# Nanobody substitutions against an iron-sulfur cluster assembly accessory protein

The target is an iron-sulfur cluster assembly accessory protein from Bacteroidales, or possibly one domain of it. Its binding site spans a helix, several strands and a short loop.

Target sequence: MKLSEKAKKELTRVLDETGENANGIRIYNSQGCCGTSIQMDVASHAENGETAINIDGIDFYIENVLIETLTDVTLDHNGFGFLMNGLKKESGGCCC

Starting nanobody: QVQLQESGGGLVQTGGSLRLSCKASGRSFSYLLMAWSRQAPGKQREFVASINYNGGSTYYSGSVKGRFTVSRDNAKETVYLQMNDLKPEDSAVYYCAAAYSLSEHAPEGRYQYWGRGTQVTVSS

Folding the sequences together gives this model.
């Protein structure tokens, strides 16, 4: 997984605001009303079933089942939210 | 921890407008996914609207789309629900909810923090 300049700047800003409460970003699957979707949370450490990876100075705690899925993904930010460019379509995208 | 306090509920006539506020306590507001849900007597709580951590993305239930607007002011640590063209079926206790999420939306079970609610009553 790679970071765009916009995503790196925004994640750096968010993590600066968390201070002592979190130091990185957790990426995982979540069950939703439209099936599964990939979610991003602030986090302080990797949980069981997650791998810690540092990308451009930012710590990520990525659910092991997603490592291959995210290999060719670029995490970007369009000013309104984060998006994953190069992600294979799975499910999700709708909101309830 | 995050504490949420709703305000702005009350009695309003059909076709009227009301603005709800939800004040968050804590240093974490700028990375919270925020939502409004409501519960009428004898019914399950239902999703109303949500707004992502920076206000760039909003979602609405079909029953309120076009009538309600969710917004946030991160400097004031407050999220708002502007309710226009109110109907008697909008009568409910309205709850503010929050999750530690940078995602654009989340299922209702993902929200970790909930306010005590504010009553909205729409008379015919």
């Amino acid at each position: 997984m790679k970071l765009s300049e916009k995503a790196k700047k925004e994640l750096t800003r968010v993590l600066d605001e968390t201070g002592e409460n979190a130091n990185g970003i957790r990426i995982y699957n979540s069950q939703g009303c439209c099936g599964t979707s990939i979610q991003m949370d602030v986090a302080s450490h990797a949980e069981n079933g997650e791998t810690a990876i540092n990308i451009d100075g930012i710590d990520f705690y990525i659910e092991n089942v997603l490592i291959e899925t995210l290999t060719d993904v670029t995490l970007d930010h369009n000013g309104f939210g984060f998006l994953m460019n190069g992600l294979k379509k799975e499910s999700g995208g709708c909101c309830c | 921890q995050v504490q949420l306090q709703e305000s702005g509920g009350g009695l309003v006539q059909t076709g009227g407008s009301l603005r709800l506020s939800c004040k968050a306590s804590g240093r974490s507001f700028s990375y919270l996914l925020m939502a409004w849900s409501r519960q009428a007597p004898g019914k399950q709580r239902e999703f109303v609207a949500s707004i992502n951590y920076n206000g760039g993305s909003t979602y609405y239930s079909g029953s309120v789309k076009g009538r309600f607007t969710v917004s946030r002011d991160n400097a004031k640590e407050t999220v708002y629900l502007q309710m226009n063209d109110l109907k008697p079926e909008d009568s409910a206790v309205y709850y503010c909810a929050a999750a530690y999420s940078l995602s654009e939306h989340a299922p209702e079970g993902r929200y970790q923090y909930w306010g005590r609610g504010t009553q909205v009553t729409v008379s015919s």

Numbering is sequential along each chain, with no antibody scheme applied. All structures here are computed, so every binding effect is a prediction and none is a measurement.

Initially, the binder's CDR1 meets the target helix, CDR2 reaches the helix and the Phe80 loop, and CDR3 lies along the strand around target Met40. Each trial modifies the incumbent, the best design so far, and is compared with it.

## The strand and helix contacts

Trial 1 combines S103R and R110N in CDR3, and the pair appears to lower predicted binding. Binder Ser103 hydrogen-bonds to target Gln39 and the Met40 backbone, while binder Arg110 hydrogen-bonds to target Tyr28 and forms a salt bridge with Asp41. The variant has no reliable pose. Arginine may be too long for the serine's place, and asparagine cannot supply the lost charge.

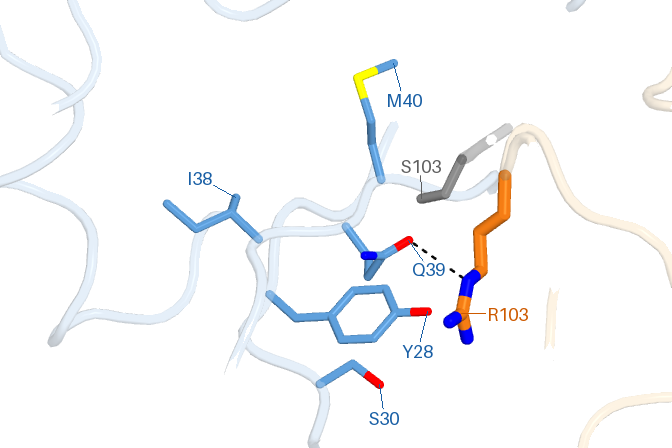
S103R near target Gln39 and Met40, with the old side chain gray, the new one orange and target residues blue. In every panel, a dashed line is a polar contact in that particular model; some don't hold up in repeat predictions, and the text doesn't count them.

Trial 2, Y31L with Y53F, is predicted to be strongly affinity-lowering. In CDR1, Tyr31 rests against target Thr18 and Val42. In CDR2, Tyr53 packs against target Glu10 and Phe82 and hydrogen-bonds to Glu10 and His77. The variant cannot be placed confidently. Phenylalanine lacks the hydroxyl for such bonds, a plausible cause, though the leucine may contribute.

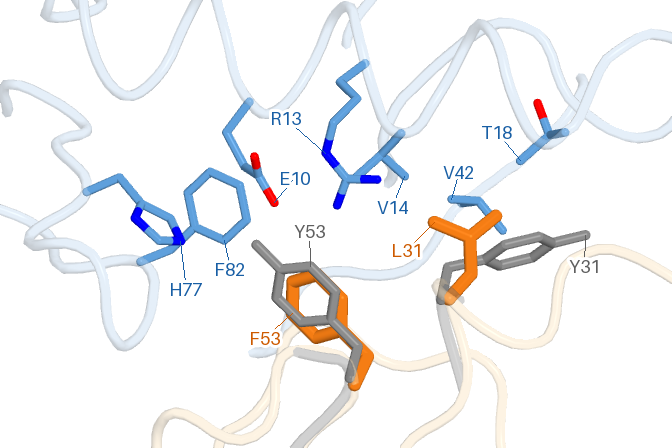
Y31L and Y53F, laid onto the earlier pose, near target Glu10, Thr18, Val42, His77 and Phe82.

In trial 3, the S57P and R110K variant looks like a worse binder than the incumbent in the prediction, and its pose is uncertain. Binder Ser57 only grazes target Phe80, but proline could distort CDR2. Lysine keeps the charge of Arg110 without the broad guanidinium group, which may be needed to engage target Tyr28 and Asp41 together.

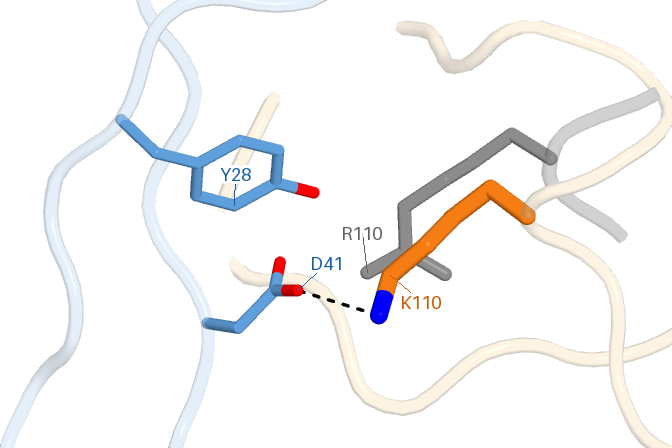
R110K beside target Tyr28 and Asp41.

Trial 4 brings Y59V and S101W, a variant modeled as performing far worse than the incumbent. Binder Tyr59 has no stable target contact, and Ser101 sits lightly against target Gln39, Met40 and Asp41. No dependable pose emerges. Tryptophan could crowd CDR3 off that strand, or valine could disturb the nanobody itself.

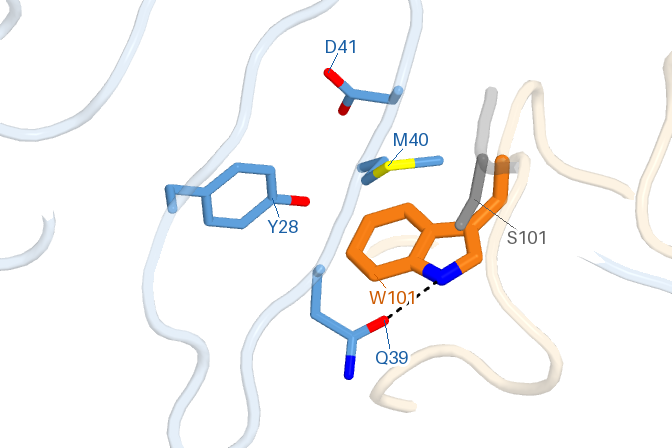
S101W near target Tyr28, Gln39, Met40 and Asp41.

For trial 5, S57D with Y100R, the predicted verdict is no net effect. Binder Asp57 brushes target Phe80 and Gly81, much as serine brushed Phe80. Arg100 skims target Met40 and Asp41, where tyrosine skimmed Asp41, without forming a salt bridge. Binder Ser101 gains a hydrogen bond to target Gln39, but neither substitution is kept.

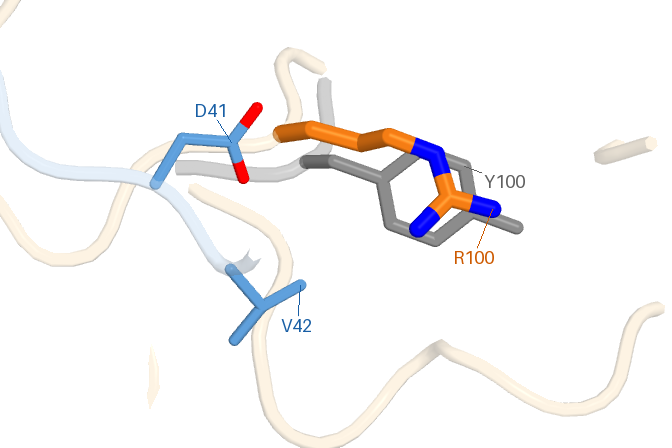
Y100R beside target Asp41 and Val42.

In trial 6, predicted affinity following Y53L and Y100D decreases, and the pose is unresolved. Leucine offers neither the ring nor the hydroxyl that binder Tyr53 presents to target Glu10, His77 and Phe82. Aspartate at binder position 100 may also be repelled by the nearby target Asp41.

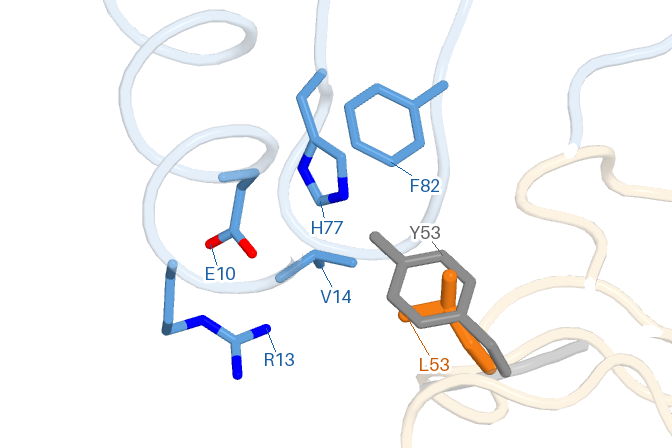
Y53L among target Glu10, Val14, His77 and Phe82.

Trial 7 pairs L102N with R110Y, which together appear to weaken predicted binding sharply. Binder Leu102 packs against target Val14, Met40 and Phe82, and its backbone hydrogen-bonds to that of Met40. The variant has no trustworthy placement. Polar asparagine probably suits this greasy patch poorly, and tyrosine cannot replace the salt bridge from Arg110 to target Asp41.

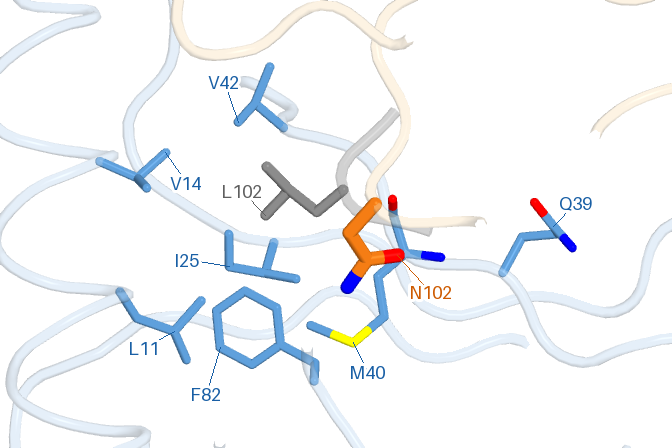
L102N, laid onto the earlier pose, among target Val14, Met40, Val42 and Phe82.

## The Phe80 loop and the helix

Trial 8, N52F with P107T, is classed as heavily affinity-lowering in the prediction, with no settled pose. In CDR2, Asn52 hydrogen-bonds to the backbone of target Phe80, which a phenylalanine side chain cannot do. In CDR3, Pro107 lies against target Gly32, and threonine may loosen the loop there.

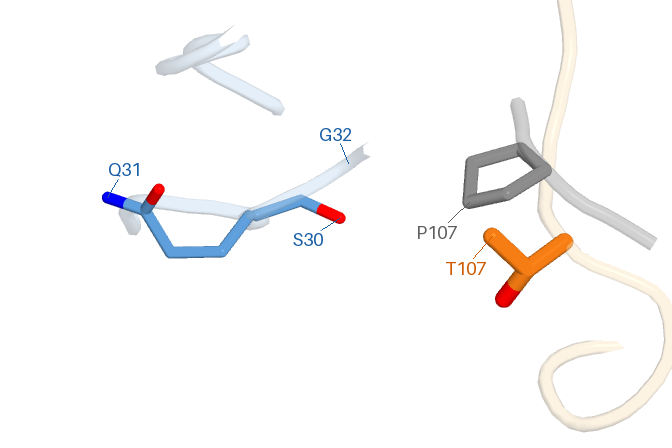
P107T near target Ser30, Gln31 and Gly32.

In trial 9, the S30F and Y31I variant is expected to bind neither better nor worse than the incumbent, and it is not adopted. Binder position 30 trades a hydrogen bond to target Glu17 for packing against that residue. Binder Ile31 keeps the contact with target Thr18 but drops Val42. This edge seems tolerant, which points toward Y53F as the problem in trial 2, although leucine and isoleucine need not behave alike.

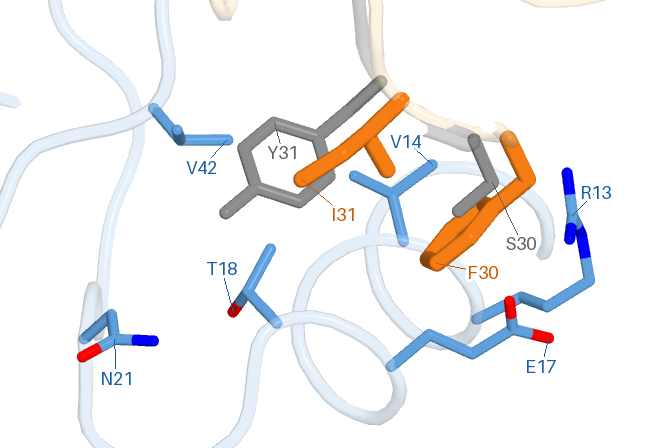
S30F and Y31I near target Glu17, Thr18 and Val42.

With N52W and Y53H, the trial 10 variant performs far worse than the incumbent in the model. Its pose is undetermined. Tryptophan is much bulkier than the asparagine that bonds to the target Phe80 backbone. Histidine can hydrogen-bond, but may be too short to reach target Glu10 and His77 as tyrosine does.

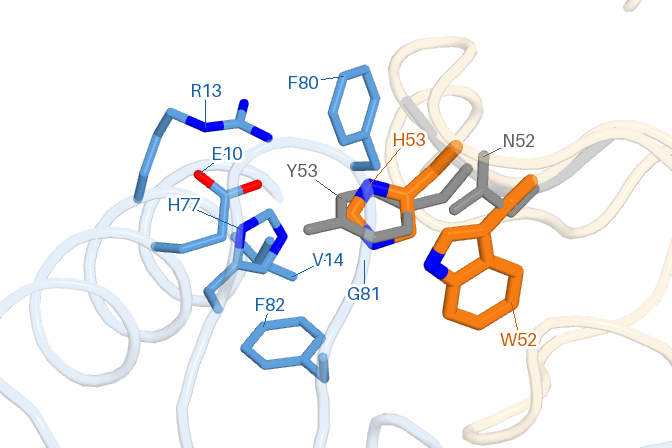
N52W and Y53H, laid onto the earlier pose, near target Glu10, His77, Phe80 and Phe82.

Trial 11 applies Y53S and S101Y, and the computed verdict is strongly unfavorable. Serine keeps a hydroxyl at binder position 53 but loses the ring that holds it out toward target Glu10 and His77. Tyrosine at 101, like tryptophan earlier, may crowd the target's Met40 strand. With no reliable pose, both explanations are inferences.

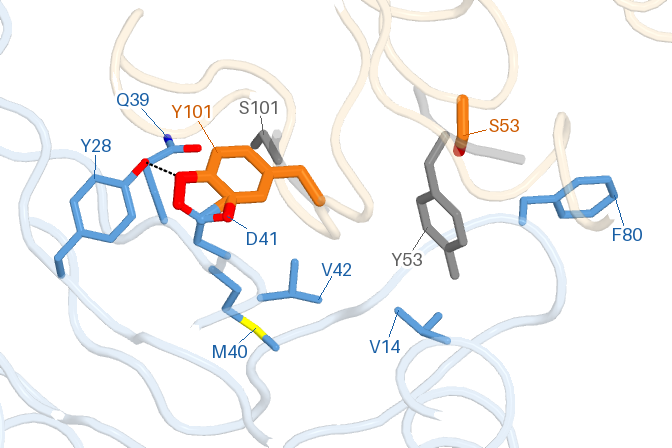
Y53S and S101Y with target Val14, Gln39, Met40, Asp41 and Phe80.

In trial 12, expected affinity following Y53W and Y59W falls steeply, and no convincing pose is found. Tryptophan keeps an aromatic face at binder position 53, but its size and hydrogen-bond geometry may not fit between target Glu10, His77 and Phe82. Binder Tyr59 has no steady contact to lose, so the contacts cannot explain any part Y59W plays.

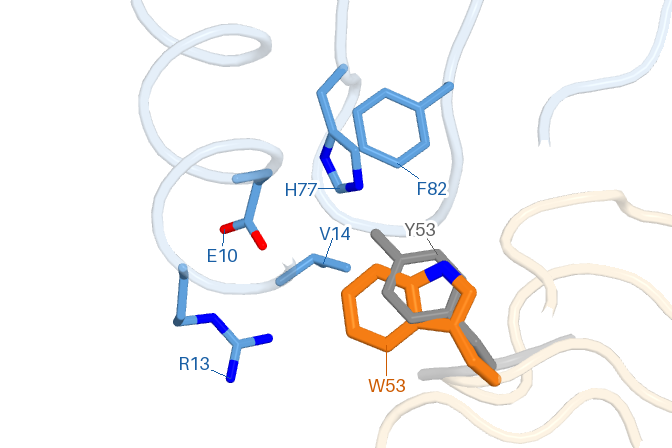
Y53W among target Glu10, Arg13, His77 and Phe82.

Trial 13 combines Y53R and Y59H, which appear to disfavor predicted binding heavily. Arginine could in principle pair with target Glu10, yet the variant lacks a credible pose. Target Arg13 is close by, and a flexible, charged chain may pack poorly against Phe82. The share due to Y59H is unknown.

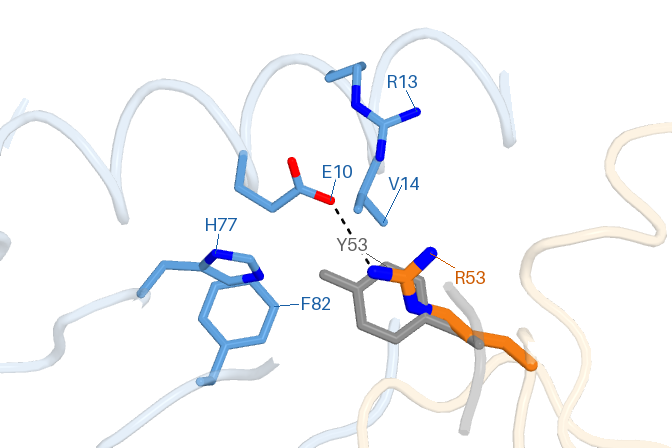
Y53R near target Glu10, Arg13, His77 and Phe82.

## The margins of the interface

Trial 14, Y100R with E104D, is predicted to be affinity-enhancing and becomes the incumbent. Binder Arg100 lightly touches target Met40 and Val42 as well as Asp41. The shorter Asp104 grazes target Phe80 in addition to Gly81 and Phe82. Such faint contacts do not really explain the gain. Y100R also appears in the neutral trial 5, so its partner seems to matter, but neither substitution is isolated.

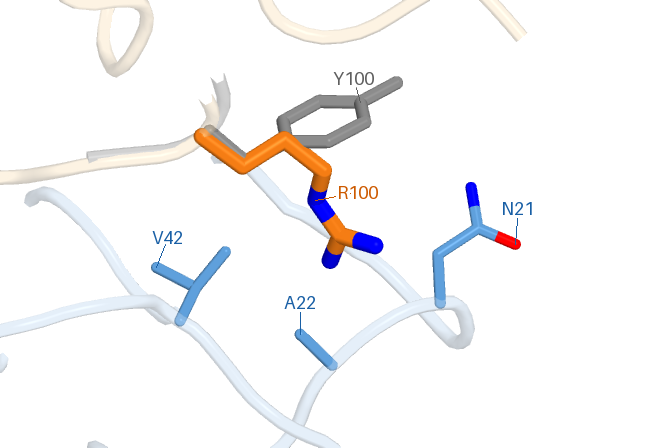
Y100R near target Asn21, Ala22 and Val42.

In trial 15, the R27K and N54A variant looks about as good a binder as the new incumbent in the prediction, and it is not kept. In CDR1, Arg27 hydrogen-bonds to and packs against target Asn21, whereas lysine only brushes it. In CDR2, Asn54 skims target Glu10, His77, Gly79 and Phe80, and alanine only Phe80. Binder Arg110 also loses packing against target Ser30. These contacts seem dispensable.

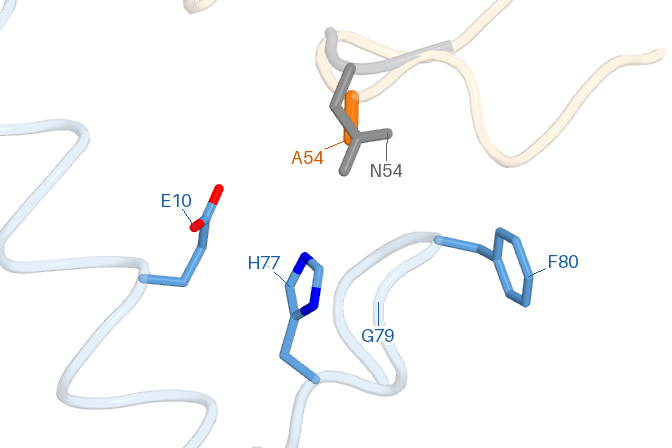
N54A near target Glu10, His77, Gly79 and Phe80.

Trial 16 introduces D104T and A106P, a variant predicted to perform better than the incumbent, which it replaces. Binder Thr104 gives up the aspartate's light contact with the target Phe80 loop, while Pro106 grazes target Tyr28 as well as the Gln39 that alanine touched.

The larger changes are elsewhere in CDR3. Arg100 gains a backbone-to-backbone hydrogen bond with target Val42, Leu102 packs against target Val42 instead of Val14, and Ser103 regains its hydrogen bond to target Gln39. Arg110 loses packing against target Ser30. Proline may stiffen CDR3 in a shape that fits the strand, though the threonine could matter as much.

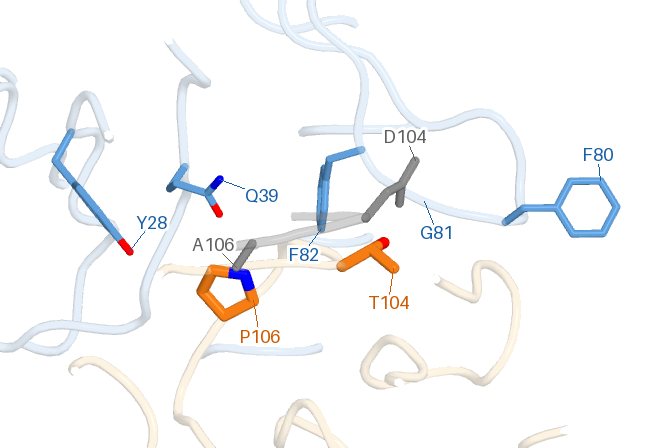
D104T and A106P near target Tyr28, Gln39, Phe80, Gly81 and Phe82.

## The whole interface

The best design is the trial 16 variant, which carries Y100R, E104T and A106P relative to the start. Its predicted binding is far better than the starting nanobody's, and its modeled interface is moderately confident.

Final sequence: QVQLQESGGGLVQTGGSLRLSCKASGRSFSYLLMAWSRQAPGKQREFVASINYNGGSTYYSGSVKGRFTVSRDNAKETVYLQMNDLKPEDSAVYYCAAARSLSTHPPEGRYQYWGRGTQVTVSS

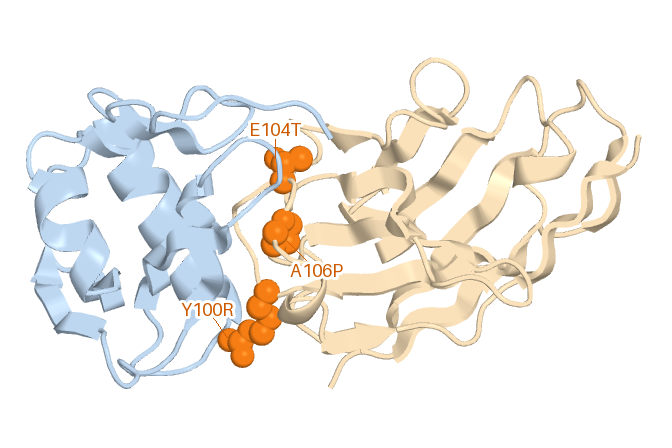
The final complex, target pale blue and binder pale orange, with side chains that differ from the start as orange spheres.

Every trial changes a pair of residues, so preferences at single positions are inferred. The predictions favor a CDR3 that follows the target strand from Gln39 to Val42, with hydrogen bonds from binder residues 100 to 103 and the His105 backbone. That suggests small polar serines at 101 and 103, and hydrophobic leucine at 102 against target Met40, Val42 and Phe82. The best model also has arginine at 100, threonine at 104 and prolines at 106 and 107, with Pro107 against target Tyr28, Ser30 and Gln39. Binder Arg110 appears to suit target Tyr28 and Asp41, despite the like charge of target Arg26 nearby.

In CDR2, the predictions favor Asn52 for the target Phe80 backbone, and Tyr53 for hydrogen bonds to Glu10 and His77 plus packing against Val14 and Phe82. Binder positions 27, 30, 31 and 54 look more forgiving. The changes to avoid, on these predictions, are bulky side chains at 52, 101 or 103, a polar one at 102, and replacement of Tyr53 or Arg110, even by a close chemical relative.